The binder covers a largely nonpolar patch on a JAB domain-containing protein from Pseudomonadota. Aromatic side chains from the target's strands line this surface, which is bordered by helices and by two loops that mix hydrophobic and charged residues. Every structure and binding effect described here is computed rather than measured.

Target sequence: MKVEFTQPLRARMRQALAKARRREIGGILMAEQVEAGHFRLADFTIDEVTGSAAHFVRSVEHHHRALDRFYEETASDFVRFNYLGEWHSHPNHLPIPSSTDLASMQDLVEGERDIPFAMLLIVRTAWWRRLLLSATLFQRGAPPEPIEIIDGAKGNQT

Starting binder sequence: MSEEAYKRIKAELRRQLEALGVSEEDILWYLMGLALAFMQGSSEEEIAEKARAIVRQVRERLQ

Predicted complex (target, then binder):
């Protein structure tokens, strides 16, 4: 699986991280399926993480409204455009999944919710205002595995 | 909507997509969108309409 994370969208996420300073933030990821096994991130939501866990299923209303807007903006093309997963920041530690992140994402895909796979994107700003990240695929009945994040040549804009 | 009604719509959508020769990966992608709508409290009518739209859009792409 490979996922395009374009520079304009990275810039938006960096701006959100700068506003959040040391607070964890995150949300859902919405994407376009370009072809089988190839996705392009199209949008993301922003919500504040409460407690020590970084999971955004708690705010059903917030995510519901955001998904509805996304579907409207994409002309209800459900074949091409959909939810792909979650993201959150690790402002004070390595941008890799914690044991809690792993457990929560595995519960999501192994649970009764019929979400058989999902991406987890973890981000952090670093020196020189760069975006450090890791992306992990969670699948029902399989161990987590890394996702290849690419820049997307056509999406490379200032 | 009831879990039973959701499971019925989901099963029918999967059957139709399988009959159209859609890959398991794409089926899971479409079913995931339906599952999220169910989790968010969409009505049976909204979910059934989304399922019908997915089938229509797949058929259009195959033509």
């Amino acid at each position: 699986m490979k996922v395009e994370f374009t520079q304009p969208l990275r810039a938006r996420m960096r701006q959100a991280l700068a506003k959040a300073r040391r607070r964890e933030i995150g949300g859902i990821l919405m994407a376009e399926q370009v072809e089988a096994g190839h996705f392009r991130l199209a949008d993301f939501t922003i919500d504040e993480v409460t407690g020590s866990a970084a999971h955004f299923v708690r705010s059903v209303e917030h995510h519901h409204r955001a998904l509805d807007r996304f579907y409207e903006e994409t002309a209800s093309d459900f074949v091409r455009f959909n939810y792909l997963g979650e993201w959150h920041s690790h402002p004070n530690h390595l941008p890799i999944p914690s044991s809690t992140d792993l457990a929560s994402m595995q519960d999501l895909v192994e649970g009764e919710r019929d979400i058989p796979f999902a991406m987890l994107l973890i981000v952090r700003t670093a020196w020189w205002r760069r975006l450090l990240l890791s992306a992990t695929l969670f699948q029902r009945g399989a161990p987590p595995e890394p996702i290849e994040i690419i820049d997307g040549a056509k999406g490379n804009q200032t | 909507m009831s879990e039973e009604a959701y499971k019925r719509i989901k099963a029918e959508l999967r059957r139709q997509l399988e009959a159209l020769g859609v890959s398991e990966e794409d089926i899971l992608w479409y079913l995931m969108g339906l599952a999220l709508a169910f989790m968010q409290g969409s009505s049976e009518e909204e979910i059934a309409e989304k399922a019908r739209a997915i089938v229509r859009q797949v058929r259009e792409r195959l033509q």

The binder is a 63-residue minibinder with three helices. Helix 2 lays Leu28, Trp29, Met32 and Leu36 across the patch. Helix 1 pairs Lys10 with target Asp114, and helix 3 runs along the target loop from Ser76 to Arg80. Each trial changes the parent sequence, meaning the best design so far.

## Trial 1: A53L

The computed guess is that A53L weakens binding. Ala53, on binder helix 3, rests against target Phe78. Leucine keeps that contact, but binder Gln57 loses its hydrogen bond to the backbone of target Val79. The bulkier side chain may nudge the helix away from the loop. The change is dropped.

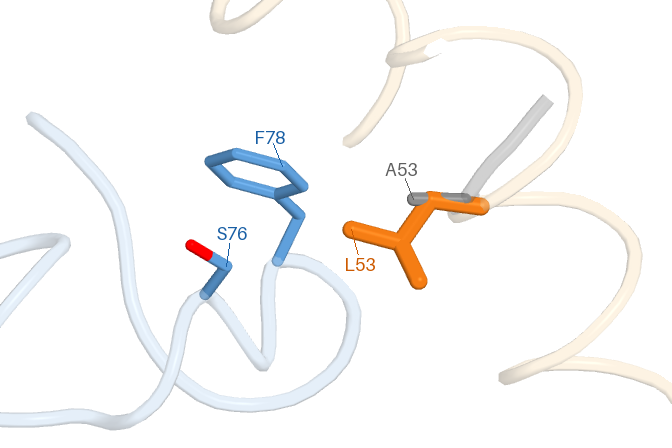
A53L beside target Ser76 and Phe78, with the old side chain gray, the new one orange and target residues blue. Dashes in these pictures mark polar contacts in a single prediction; only those that persist from model to model count as bonds in the text.

## Trial 2: L28E/M32E/K50A

Benchmarked against the parent sequence, L28E/M32E/K50A ranks far lower for predicted binding and is discarded. Binder Leu28 and Met32 cover target Pro116 and Phe117, while binder Lys50 leans on target Phe78. The variant cannot be placed reliably. Burying two carboxylates against nonpolar surface is a likely cost, though K50A may contribute.

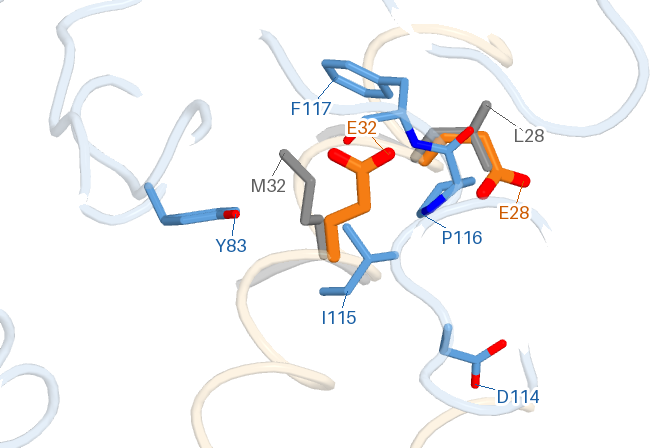
M32E and L28E laid onto the parent sequence's pose, near target Tyr83, Pro116 and Phe117.

## Trial 3: L36I/I54K

The prediction for L36I/I54K is that it seems to hurt binding badly. In the parent sequence, which stays, Leu36 meets target Leu67 and Tyr83, and Ile54 meets target Phe78. No dependable complex emerges for the variant. Either the altered branching at 36 or the new charge at 54 could disturb the packing.

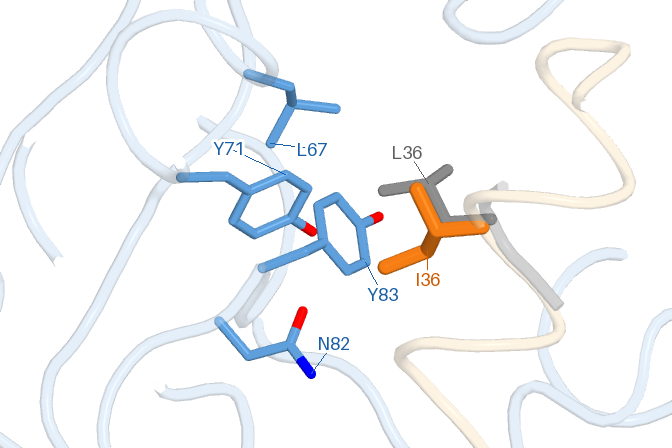
L36I among target Leu67, Tyr71, Asn82 and Tyr83.

## Trial 4: K10N/A35G/Q40A

K10N/A35G/Q40A is expected to weaken binding and is not kept. Binder position 10 trades its salt bridge with target Asp114 for a hydrogen bond, and glycine at 35 gives up alanine's contact with the same aspartate. Binder Ala40 still touches target His64. A looser hold on the Asp114 loop is plausible, as is glycine destabilizing helix 2.

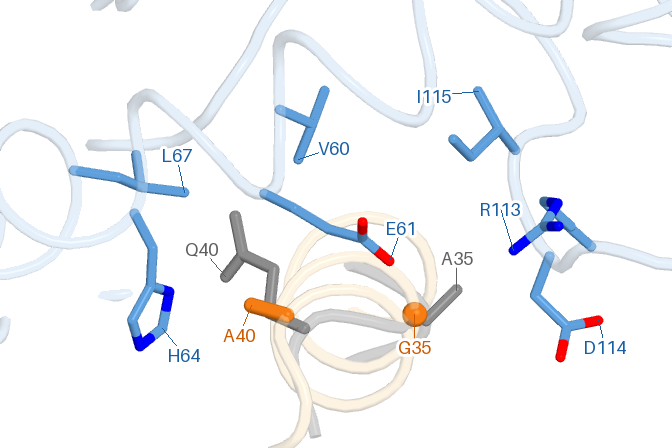
Q40A and A35G with target His64, Asp114 and Ile115.

## Trial 5: D26T/Y30V/L36V

Against the parent sequence, D26T/Y30V/L36V ranks lower for modelled binding and is set aside. Binder position 26 exchanges a hydrogen bond to target Gln33 for contact with target Val79. Both new valines keep their predecessors' partners, but binder Ala53 leaves target Phe78, and binder Gln57 loses its bond to the Val79 backbone. Those losses may outweigh new contacts elsewhere on that loop.

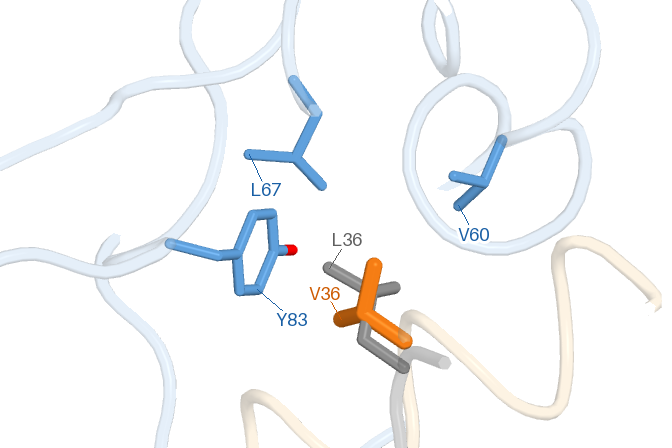
L36V facing target Val60, Leu67 and Tyr83.

## Trial 6: M32Q/Q40P/K50A

As modelled, M32Q/Q40P/K50A seems to hurt binding, so the parent sequence stands. The variant's placement is uncertain. Glutamine puts a polar amide where binder Met32 lies among target Tyr83, Ile115, Pro116 and Phe117. Proline may distort helix 2 near target His64, and alanine removes the lysine chain lying on target Phe78. Any of these could matter.

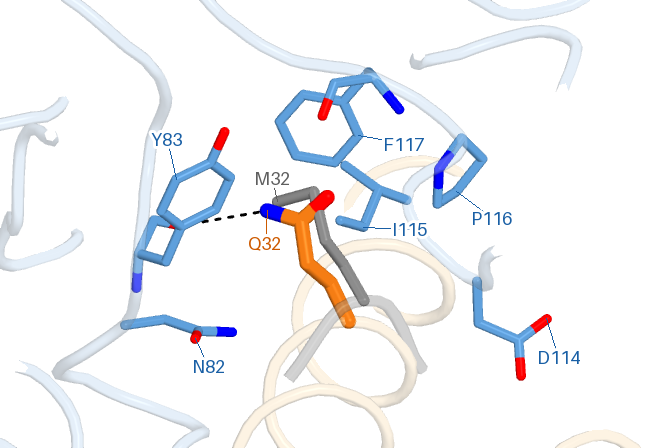
M32Q beside target Tyr83, Ile115, Pro116 and Phe117.

## Trial 7: W29F/G33L

The computed expectation is that W29F/G33L strengthens binding. Binder Gly33 only grazes target Asn82, whereas leucine reaches target Tyr71 and Phe78. Binder Phe29 keeps tryptophan's contacts with target Gln33, Phe39, Asn82 and Phe117, but not its hydrogen bonds. Filling the space at 33 with a hydrophobic, helix-friendly residue is a plausible gain, although neither change is tested alone. Both enter the parent sequence.

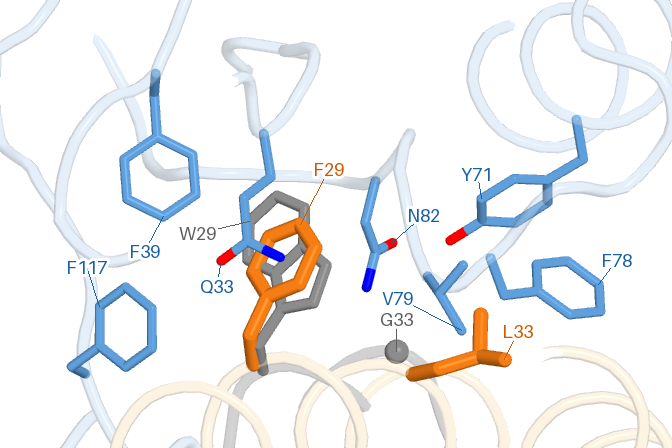
W29F and G33L with target Phe39, Tyr71, Phe78 and Phe117.

## Trial 8: F29D/Q40N/A53M

Compared with the parent sequence, F29D/Q40N/A53M ranks far lower for predicted binding and is dropped. No convincing bound arrangement is found. Aspartate replaces the ring touching target Phe39 and Phe117 with a small charged group, probably a poor match. Methionine may also crowd target Phe78, and asparagine shortens the side chain facing target His64.

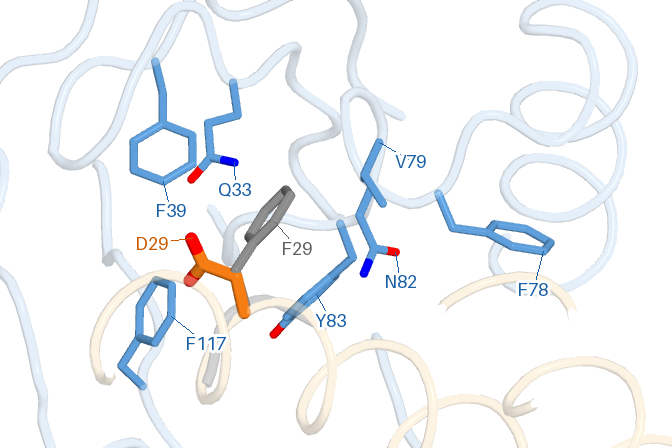
F29D laid onto the parent sequence's pose, near target Gln33, Phe39, Asn82 and Phe117.

## Trial 9: K10N/I54Y/R61E

In the prediction, K10N/I54Y/R61E appears to hurt binding severely, and it is not kept. The changes remove the salt bridge to target Asp114, enlarge a residue that only skims target Phe78 and Val79, and reverse a charge beside Val79. Without a trustworthy model of the complex, the contacts cannot say which matters most.

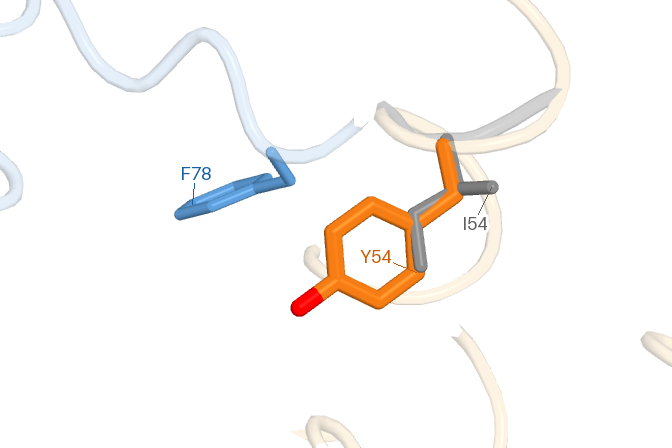
I54Y laid onto the parent sequence's pose, beside target Phe78.

## Trial 10: M32I

M32I is predicted to strengthen binding, and it joins the parent sequence. Isoleucine touches the same target residues as methionine: Tyr83, Pro116 and Phe117. Elsewhere, binder Arg61 moves against target Arg80 and binder Lys50 leaves target Phe78. These shifts do not explain the gain. Perhaps the stiffer side chain covers the same nonpolar site while giving up less freedom.

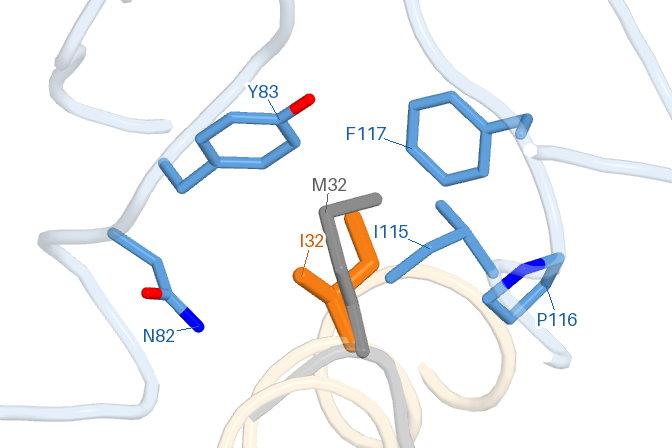
M32I against target Tyr83, Pro116 and Phe117.

## Trial 11: Y6F/I32Q

Set beside the parent sequence, Y6F/I32Q ranks far lower for computed binding and is discarded. Binder Tyr6 hydrogen-bonds to target Asp114, and phenylalanine lacks its hydroxyl. Glutamine again makes binder position 32 polar opposite target Tyr83, Pro116 and Phe117. The variant has no clear placement, as in trials 2 and 6, suggesting that this site needs a hydrophobic partner.

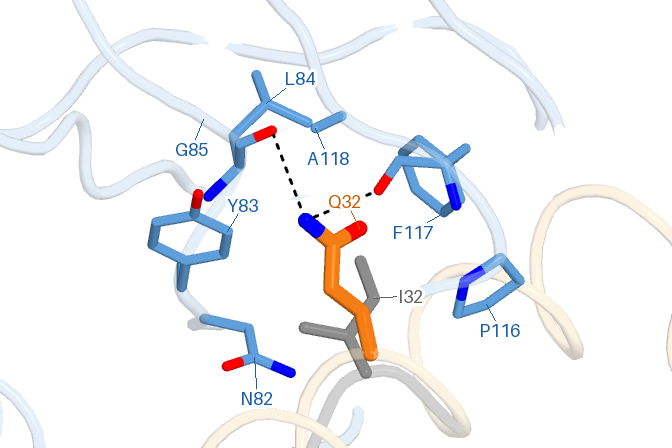
I32Q near target Tyr83, Leu84, Pro116 and Phe117.

## Trial 12: L28Q/L31Q

The modelled verdict on L28Q/L31Q is that it seems to hurt binding greatly. Binder Gln28 still lies on target Pro116 and Phe117, while position 31 loses its marginal contact with Pro116. An amide can occupy leucine's place yet pay more to shed water, which may be the cost here. Both leucines stay.

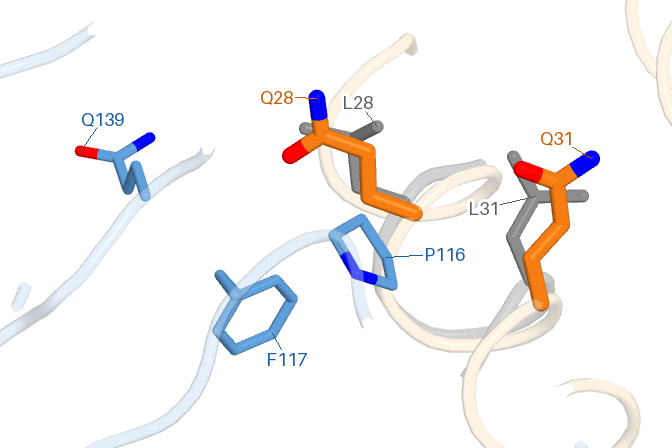
L28Q and L31Q with target Pro116, Phe117 and Gln139.

## Trial 13: F29W/L36V/Q40K

The computed guess is that F29W/L36V/Q40K strengthens binding. Binder Trp29 keeps most of phenylalanine's partners, adds target Phe81 and regains the hydrogen bond to the target Val79 backbone, which a phenyl ring cannot donate. Binder Val36 retains target Tyr83 and exchanges Ile115 for Val60 and Leu67. Where glutamine scarcely reached, binder Lys40 lies along target Val60 and His64 and forms a salt bridge with Asp68. Binder Met39 also gains target Glu61 and Leu108. All three changes are carried forward, with the credit undivided.

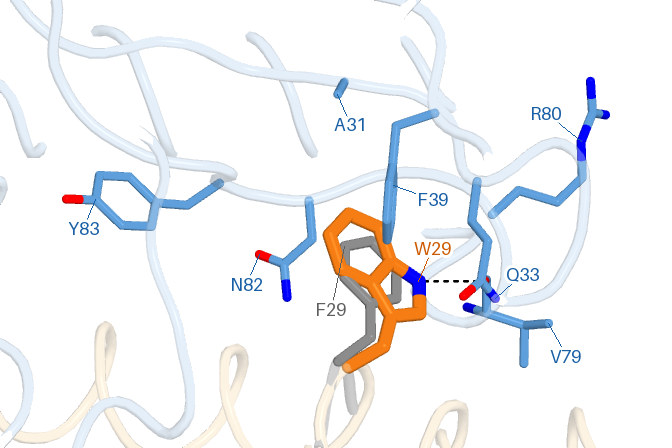
F29W among target Gln33, Phe39, Val79 and Asn82.

## Trial 14: A35K/V36M

Benchmarked against the parent sequence, A35K/V36M ranks far lower for predicted binding and is dropped. Binder Ala35 touches target Ile115, and lysine extends to Arg113 and Asp114, bonding to the Arg113 backbone. Binder Met36 gains target His64 and Ile115, but its neighbor Met39 loses target Glu61, Leu108 and Ile115. The longer side chains may displace useful packing.

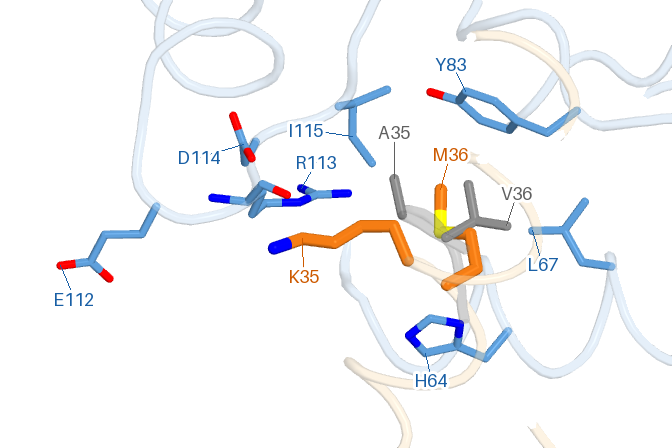
V36M and A35K with target His64, Tyr83, Arg113 and Ile115.

## Trial 15: K10Y/E25I/V36K

As computed, K10Y/E25I/V36K seems to hurt binding sharply, leaving the parent sequence in place. Binder Tyr10 forfeits the salt bridge with target Asp114, and binder Lys36 brings a charge against target Leu67 and Tyr83. Binder Ile25 gains target Phe117, while binder Trp29 loses its bond to the target Val79 backbone. The lost ion pair and the charge in a nonpolar site are both plausible causes.

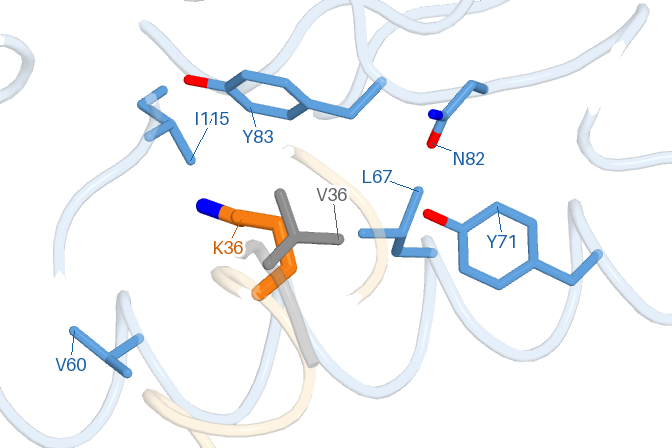
V36K among target Val60, Leu67, Tyr71 and Tyr83.

## Trial 16: W29V/Q57I

W29V/Q57I is expected to weaken binding greatly and is not kept. The variant yields no reliable complex. Valine is probably too small to span target Phe39, Phe81 and Phe117 as tryptophan does. Isoleucine cannot replace the hydrogen bonds from binder Gln57 to the backbone of target Ser76, Phe78 and Val79. The two losses cannot be separated.

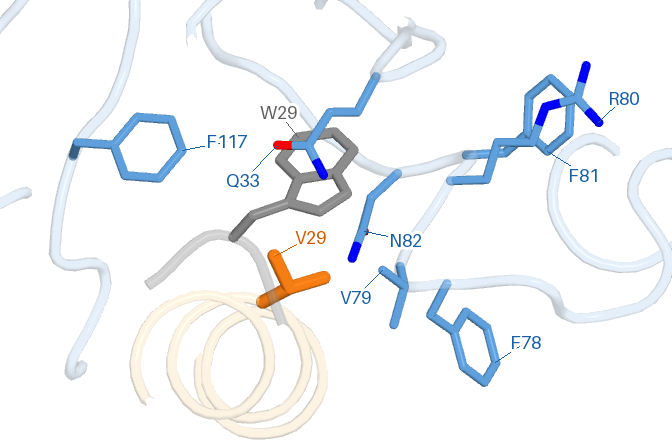
W29V near target Gln33, Val79, Phe81 and Phe117.

## Trial 17: L33Y/V36L

Relative to the parent sequence, L33Y/V36L ranks far lower for modelled binding and is set aside. Binder Tyr33 keeps target Tyr71 and Phe78, and binder Leu36 adds target Ile115 to valine's partners. However, binder Met39, Lys40 and Lys50 lose target Leu108, Val60 and Phe78, respectively. Leucine served at 36 in earlier parent sequences, so the trouble may be the tyrosine or the combined bulk.

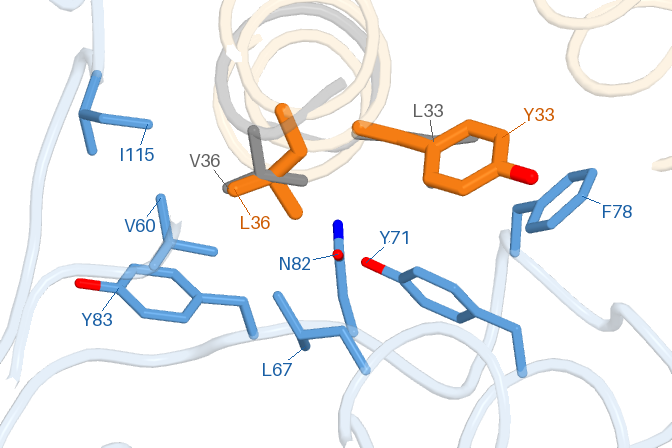
V36L and L33Y with target Leu67, Tyr71, Phe78 and Tyr83.

## Trial 18: A35E

The prediction for A35E is that it seems to hurt binding badly, so alanine stays. Where alanine touches only target Ile115, glutamate also presses against target Arg113 and Asp114, bringing two negative charges together. Binder Ile32 loses target Pro116, and binder Trp29 loses its bond to the target Val79 backbone. Repulsion probably contributes, and size may too, since the variant with lysine here also fares poorly.

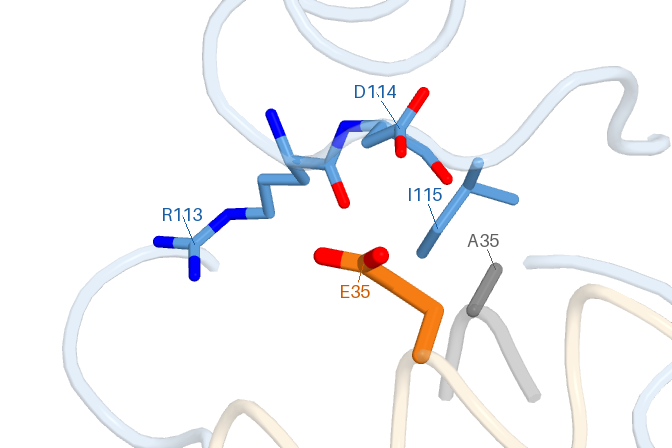
A35E beside target Arg113, Asp114 and Ile115.

## The resulting design

The best design is that of trial 13, which ranks far above the start for predicted binding and has a confidently modelled interface. Its net changes are M32I/G33L/L36V/Q40K, with position 29 back at tryptophan.

Final binder sequence: MSEEAYKRIKAELRRQLEALGVSEEDILWYLILLAVAFMKGSSEEEIAEKARAIVRQVRERLQ

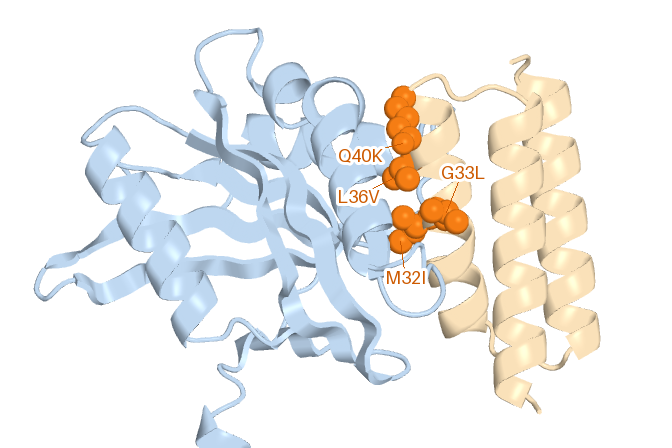
The final complex, with the target pale blue, the binder pale orange and side chains that differ from the start as orange spheres.

## What this target wants

The predictions favor a hydrophobic face on binder helix 2. It has a large aromatic at 29 for target Phe39 and Phe117, leucine at 28 and isoleucine at 32 for target Pro116 and Phe117, and leucine at 33 for target Tyr71 and Phe78. At 36, a compact aliphatic residue meets target Leu67 and Tyr83, though valine appears in both a better and a worse variant. Only isoleucine at 32 is isolated as a gain.

Around this face, the favored design pairs binder Lys10 with target Asp114 and binder Lys40 with target Asp68, while binder Gln57 bonds to the backbone of the target's Phe78 loop.

The predictions also favor keeping alanine at binder positions 35 and 53, where larger side chains fare worse even as lone changes. On the weaker evidence of combined changes, they argue against glycine at 35, a small residue at 29, added bulk at 33 and 36 together, and polar or charged side chains at 28, 32 and 36.